Side-chain replacements in a minibinder against a DUF503 protein

The target was a DUF503 domain-containing protein from Chloroflexota.

Target sequence: MPIGSALVELEIPASNSLKDKRRVVKSVIARLRHRYNLAVAEVDSLDEWHRATIMLVTVANSSGYAHGLLEKAVDDLASWRLDCVIAAYEIEIW

Starting binder sequence: MTPEDRERVARKDALYRAEIEEVGGAAQRAAARAEAAGDPERARAIQLDGLQRLLEFFEENPQPVPSLESVKADLVKEFLRQEIEVLQQ

The predicted pose of the binder on its target:
Amino acid sequence: MPIGSALVELEIPASNSLKDKRRVVKSVIARLRHRYNLAVAEVDSLDEWHRATIMLVTVANSSGYAHGLLEKAVDDLASWRLDCVIAAYEIEIW
Amino acid sequence: MTPEDRERVARKDALYRAEIEEVGGAAQRAAARAEAAGDPERARAIQLDGLQRLLEFFEENPQPVPSLESVKADLVKEFLRQEIEVLQQ
């Protein structure tokens, strides 16, 4: 029963404060949790106004399913007009 | 992180992978057999027991060094708790 993780680097170019960045990140996290069966948190760049690093984790029946779910989540995030841009992401299957 | 710490983290990750495959995999297969036999309540109980055993293993075997791997393990535990809550409904 594999574990999948995605490490996603976000840029928030319109942010003018740490408060603005945190609001965007909260929206991203809430939407991901609502749409997908995964755990998610901000894990780095916590004090940066224009950048956030989040990690997504799921446990699945197969590596293919875990990887597919994470790829879909990242793809949807890119489409969700949440005032952020994906700068980079990396998916790992345990 | 020192090479020694890196090795300790990798060893713990290997233990996690083995436990997930053995305990999680066995529960998944047994629950599927119960479902196929028309016993969904038993399937649910088997799956719940497997998730609880995995969560207990992660709680008793924390990553030894604060790291990205320890954050990942914390998120796995969060995921397992969410699944257990759903099944207990």

Every structure and every change in binding described here was predicted by computer rather than measured.

The first trial made the replacement F79N in helix 3 of the starting binder, and computed binding went up. Phe79 had rested against the target's Asn37, Leu38, Thr58 and Val59. The smaller Asn79 still touched Thr58 and Val59, and it formed hydrogen bonds with Asn37 and the backbone of Val59. Elsewhere, binder Leu80 reached target Val59, and binder Gly24 made a backbone-to-backbone hydrogen bond with target Met1. A compact amide probably suited these polar groups while letting the binder settle closer. This design became the reference, the running best on which further replacements were made and against which they were judged.

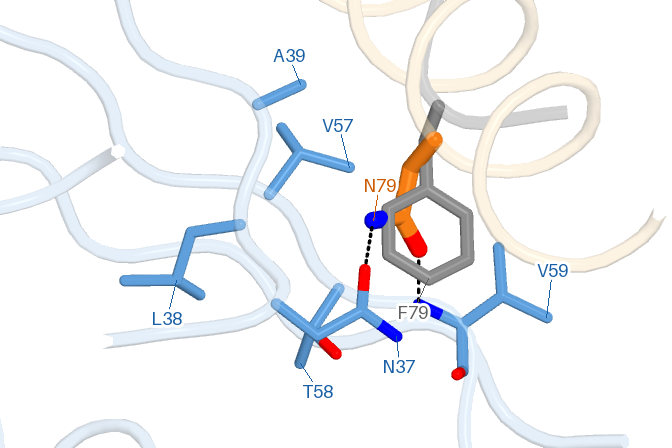
F79N beside target Asn37, Thr58 and Val59, with the old side chain in gray, the new one in orange and target residues in blue. The close-ups each come from a single predicted structure, whose polar contacts are dashed; a bond that most other predictions lack is treated as absent in the text.

Trial 2 tried N79Y at the same position and gave a predicted loss. Tyr79 kept the hydrogen bonds to the target's Asn37 and Val59 and added contact with Leu38. However, the bond between binder Gly24 and target Met1 disappeared, and binder Phe58 and Val76 parted from target Trp94 and Val57, respectively. The ring may have satisfied its neighbors at the cost of shifting the rest of the binder. Asn79 stayed.

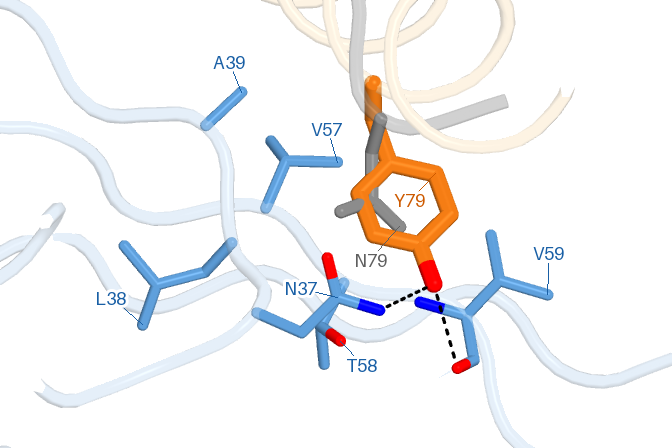
N79Y with target Asn37, Leu38, Thr58 and Val59.

In trial 3, A14E and R17K in helix 1 were together predicted to strengthen binding. Position 14 had no lasting contact with the target as either alanine or glutamate. Arg17 had lain against target Trp94 and formed a salt bridge with Glu92, whereas Lys17 kept only the Trp94 contact. Binder Phe58 also lost touch with Trp94. These contacts did not explain the gain, and neither replacement could be credited alone. Both entered the reference.

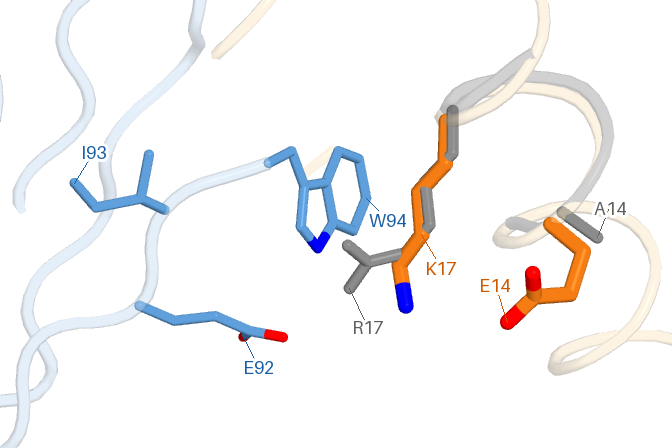
R17K and A14E, shown with target Glu92, Ile93 and Trp94.

Trial 4 combined L68K and E83Q, toward opposite ends of helix 3, for a predicted gain. Leu68 had made nonpolar contacts with the target's Leu7, Val43 and Met55, while Lys68 instead lay against Asp44 and paired with its negative charge. Gln83 preserved the hydrogen bond that Glu83 had made to target Asn37 and added one to the backbone of Val59. Unlike a charged glutamate, glutamine can donate hydrogen bonds as well as accept them. Either new polar interaction could have helped, and both replacements were carried forward.

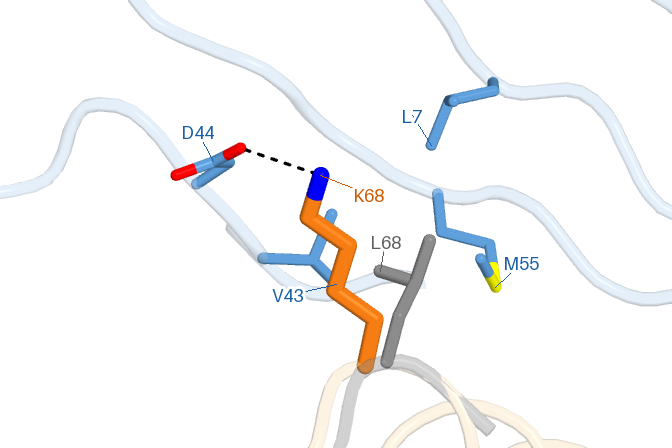
L68K with target Leu7, Val43, Asp44 and Met55.

With I46Q and Q82S in trial 5, computed binding fell sharply. Position 46 in helix 2 made no persistent target contact before or after. Gln82 had only grazed the target's Asn37, Leu38 and Ala39, and serine lost even that. Target Asn37 also lost its hydrogen bond with binder Gln83 and its backbone bond with binder Asn79. Disruption around Asn37 may have been responsible, as may poorer packing within the binder without Ile46. The pair was discarded.

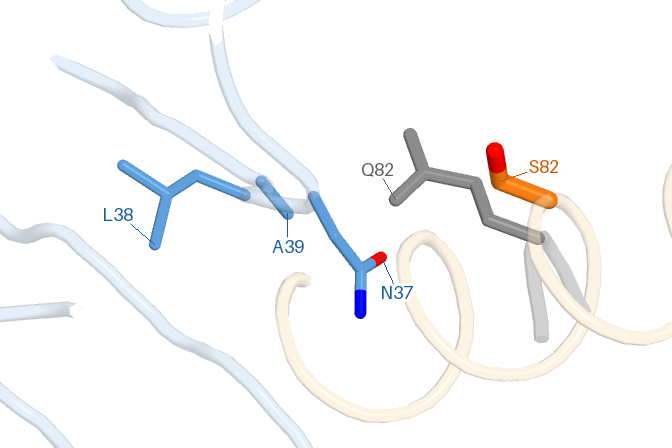
Q82S with target Asn37, Leu38 and Ala39.

Trial 6 placed P64D in a binder loop and left predicted binding about the same. Neither proline nor aspartate engaged the target in a sustained way, which probably explained why a new charge and a freer backbone mattered so little. The reference kept Pro64.

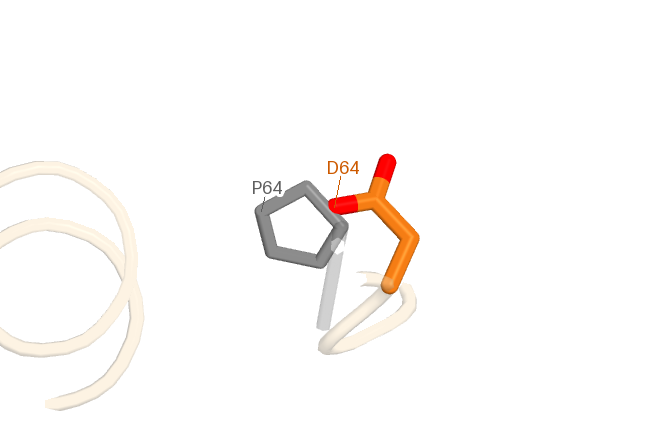
P64D, with no target residue near enough to be drawn.

Trial 7 restored two starting residues through K17R and N79F, and was predicted to destabilize the complex greatly. Arg17 touched target Trp94 just as lysine had. Phe79 returned to the surface formed by target Asn37, Leu38, Thr58 and Val59, but its ring could not make the asparagine's hydrogen bonds. Binder Gly24 and Gln47 lost their hold on target Met1, and binder Asp13 left Trp94. The first trial suggested that Phe79 bore at least part of the blame. Lys17 and Asn79 remained.

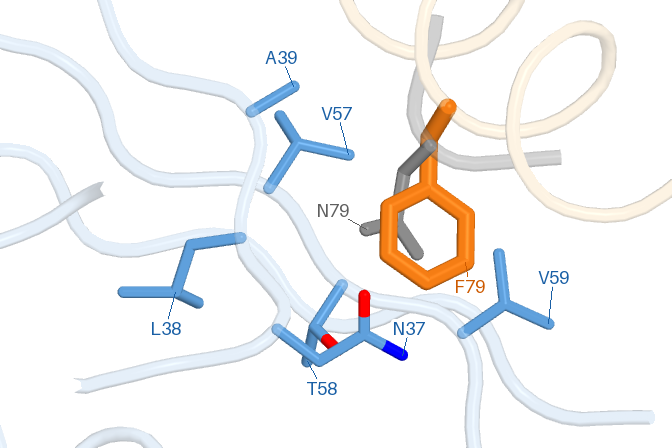
N79F with target Asn37, Leu38, Thr58 and Val59.

Q28Y and V76W, in trial 8, produced a large predicted loss. Gln28 in helix 1 had hydrogen-bonded to the target backbone at Met1 and Asn61, whereas Tyr28 merely leaned on Asn61. Trp76 in helix 3 kept the valine's contacts with target Ile3 and Val57 and extended to Trp94. Meanwhile, binder Tyr16 lost Trp94, and binder Lys72 lost its hydrogen bond to target Ser5 and its salt bridge to Glu92. The bulky indole may have crowded these neighbors out of place. Neither replacement was kept.

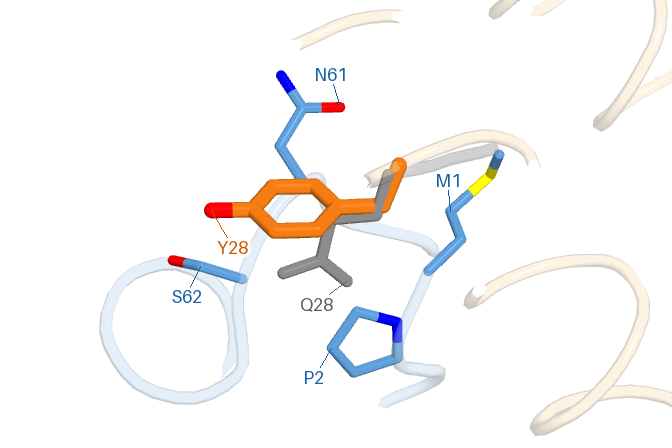
Q28Y with target Met1, Pro2, Asn61 and Ser62.

Trial 9 introduced L75F and E78L in helix 3, and computed binding dropped steeply. Leu75 had sat on a hydrophobic patch of the target's strands, made of Ala39, Val40, Ala41, Met55 and Val57. Phe75 covered the same patch plus Val43, and Leu78 touched Ala39 as glutamate had. Farther away, binder Asp13 and Ile20 came off target Trp94, and Ile20 met target Met1, which lost its bond to binder Gly24. A ring too large for the patch could have tilted the binder, so that wider local contact came at a cost to helix 1. The reference was unchanged.

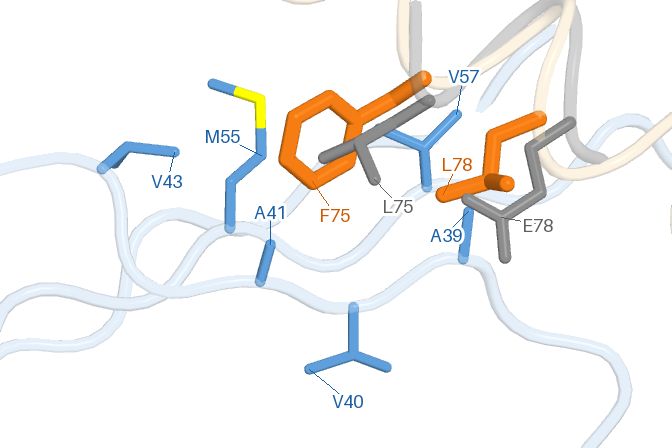
L75F and E78L with target Ala39, Val40, Ala41, Val43, Met55 and Val57.

In trial 10, V71I and Q83F made no appreciable difference to computed binding. Ile71, like valine, touched target Val43. Phe83 exchanged the glutamine's hydrogen bonds for contact with target Val59 and Ala60, and binder Gln47 gained a hydrogen bond to target Asn61. The salt bridge from binder Lys68 to target Asp44 disappeared, as did the bond from binder Asn79 to the Asn37 backbone. The new contacts may have offset the lost ones, and the polar links gained in trial 4 appeared replaceable. The reference retained Val71 and Gln83.

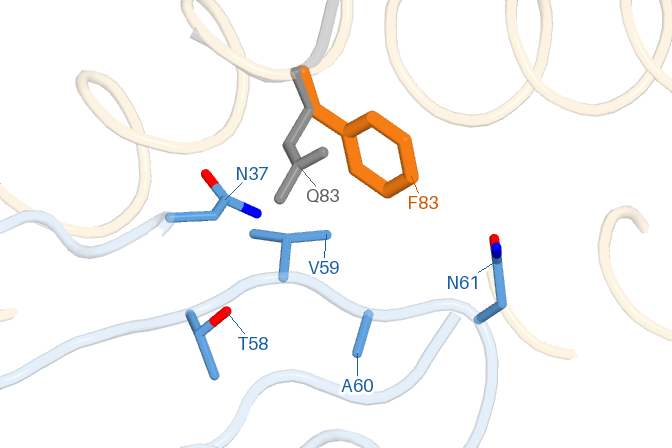
Q83F with target Asn37, Val59, Ala60 and Asn61.

Trial 11, with Y16Q and K17Q in helix 1, was predicted to weaken binding severely. Both original side chains had rested on target Trp94. Gln17 still did, but Gln16 no longer held any target residue, and binder Asp13 also left the indole. Binder Gln47 lost target Met1 and binder Lys72 lost its bond to Ser5, although binder Glu78 found a salt bridge with target Arg33. Removing the broad aromatic surface of Tyr16 from beside Trp94 was a plausible cause, though it was not tested alone. Both replacements were dropped.

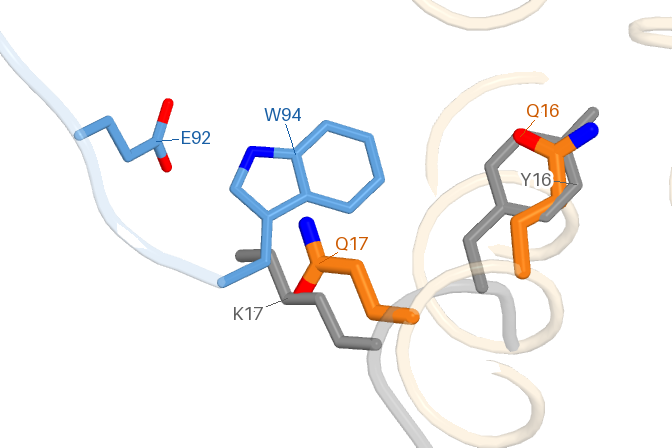
Y16Q and K17Q with target Glu92 and Trp94.

Trial 12 paired Y16F with V76F, and computed binding went down. Phe16, lacking the tyrosine's hydroxyl, only brushed target Trp94, while Phe76 reached it in addition to Ile3 and Val57. Binder Lys72 again lost its links to target Ser5 and Glu92, with binder Lys17 taking over the salt bridge, and binder Gln28 lost its bond to target Met1. Since both aromatic residues tried at position 76 came with the same disturbance of Lys72, crowding there seemed likely. Tyr16 and Val76 stayed.

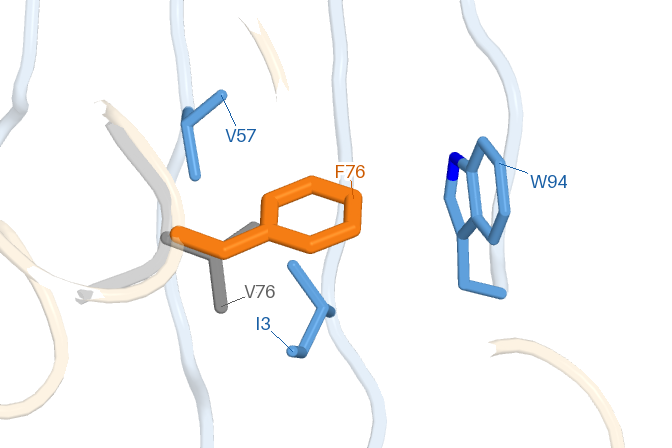
V76F with target Ile3, Val57 and Trp94.

E78V, the sole replacement in trial 13, was predicted to be roughly neutral. Valine touched target Ala39 as glutamate had, suggesting that this contact needed no charge. That tolerance also pointed to L75F as the likelier source of the loss in trial 9, although leucine itself was never tried alone at position 78. Glu78 remained in the reference.

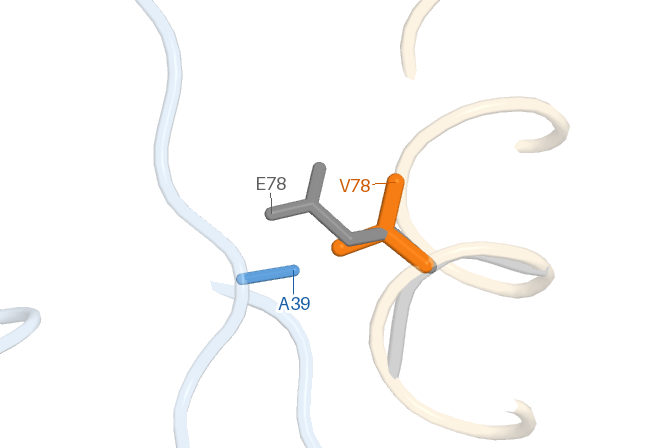
E78V with target Ala39.

Trial 14 made D13V and K72N, which brought a large predicted loss. Val13 preserved the aspartate's contact with target Trp94. Lys72 had used its whole length, lying along target Met55 and Trp94 while its charged tip bonded to Ser5 and Glu92. The short, neutral Asn72 only skimmed Val43 and Met55. Binder Val71 also switched from target Val43 to Trp94, which binder Tyr16 no longer touched. Losing the lysine's reach and charge was the most direct explanation, and the pair was not adopted.

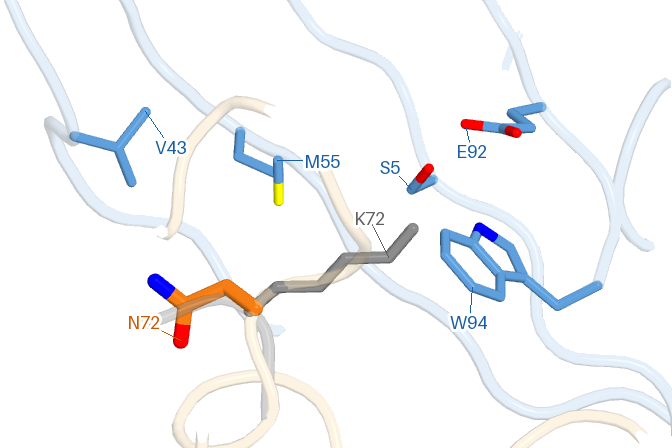
K72N with target Ser5, Val43, Met55, Glu92 and Trp94.

In trial 15, G24N and Q47H were predicted to destabilize the complex markedly. Gly24 had bonded to target Met1 backbone to backbone. Asn24 touched Met1 and hydrogen-bonded to its backbone, but the direct link between the main chains was gone, as was the bond from binder Gln28 to Met1. His47 kept the glutamine's contact with Met1 and added a hydrogen bond to target Asn61. Glycine, having no side chain, may have left room for the start of the target chain to approach helix 1. The reference stood.

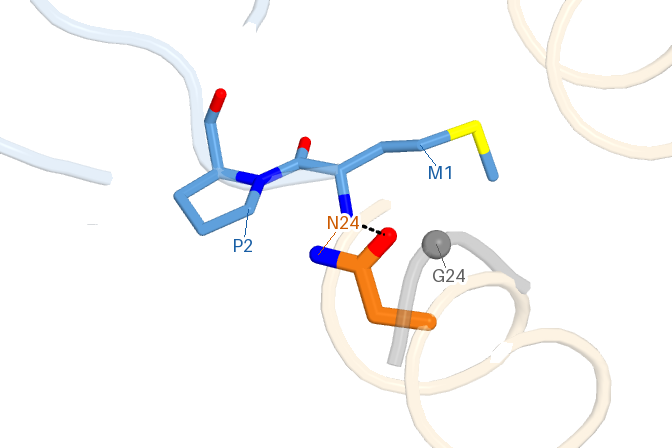
G24N with target Met1 and Pro2.

Trial 16 brought together K72Q and L75W, and computed binding went far down. The binder could not be placed on the target with confidence, so no new contacts could be interpreted. Glutamine removed the charge that had paired with target Glu92, and tryptophan may have been too large for the patch around target Ala41 and Val57, but both explanations remained conjecture. Neither replacement was carried forward.

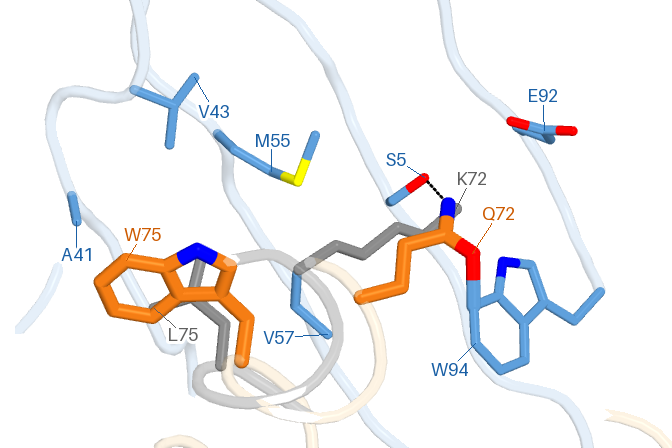
K72Q and L75W with target Ser5, Ala41, Met55, Val57, Glu92 and Trp94.

Trial 17 tested L75H and E78Y, and the predicted loss was large. His75 touched target Ala41 and Val57 but gave up the leucine's contacts with Ala39, Val40 and Met55, while Tyr78 scarcely reached Ala39. Binder Val76 lost target Val57, binder Lys72 lost its bond to Ser5, and binder Asn79 traded a backbone bond at target Asn37 for one at Val57. A polar imidazole was probably a poor match for this hydrophobic surface. Leu75 and Glu78 were retained.

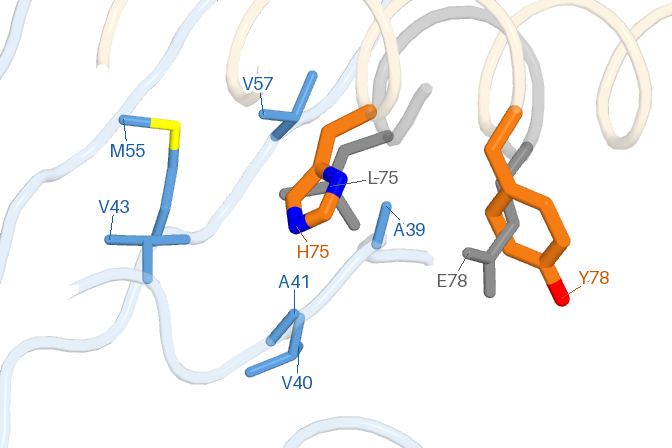
L75H and E78Y with target Ala39, Val40, Ala41, Met55 and Val57.

The best design overall was the reference established in trial 4, carrying A14E, R17K, L68K, F79N and E83Q. Its interface was modelled with confidence, and its predicted binding was far stronger than that of the starting binder.

Final binder sequence: MTPEDRERVARKDELYKAEIEEVGGAAQRAAARAEAAGDPERARAIQLDGLQRLLEFFEENPQPVPSKESVKADLVKENLRQQIEVLQQ

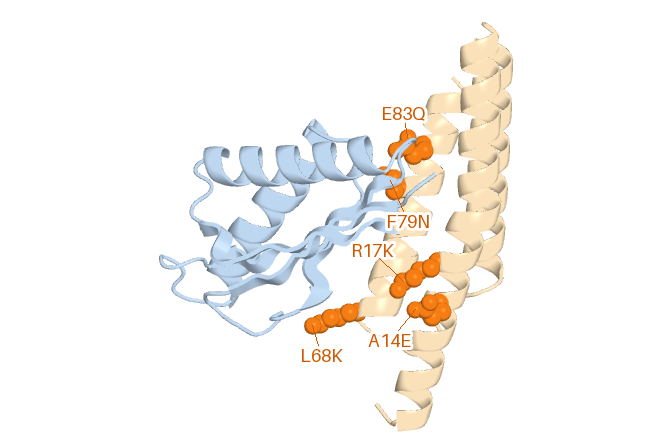
The whole final complex, with the target in pale blue, the binder in pale orange and the side chains that differ from the start as orange spheres.

Against this target, the predictions favored a helix 3 that laid modest aliphatic side chains on the target's strands, with Leu75 on the patch around Ala41 and Met55, and Val76 against Ile3 and Val57. Polar binder residues flanked that center. Position 72 appeared to need a long, positive side chain to reach target Ser5 and Glu92, and position 79 a small amide to bond with target Asn37 and the Val59 backbone. F79N was the only replacement to give a predicted gain on its own, and most other preferences were inferred from pairs. In helix 1, the favored designs surrounded target Trp94 with Asp13, Tyr16, Lys17 and Ile20, and held the backbone of target Met1 with Gly24 and Gln28.

The predictions allowed more freedom at binder positions 64, 71, 78 and 83, where Asp, Ile, Val and Phe, respectively, were tolerated. Lys68 and Gln83 were favored as a pair, although their polar contacts could be traded for others. The changes to avoid were rings at positions 75, 76 and 79, neutral replacements for Lys72, and probably added bulk at Gly24 or the loss of Tyr16 or Gln28. Ile46 and Gln82 also deserved caution despite having little or no contact with the target. Larger side chains often touched more of the target while hydrogen bonds broke elsewhere, and the predictions favored the smaller ones that left those bonds intact.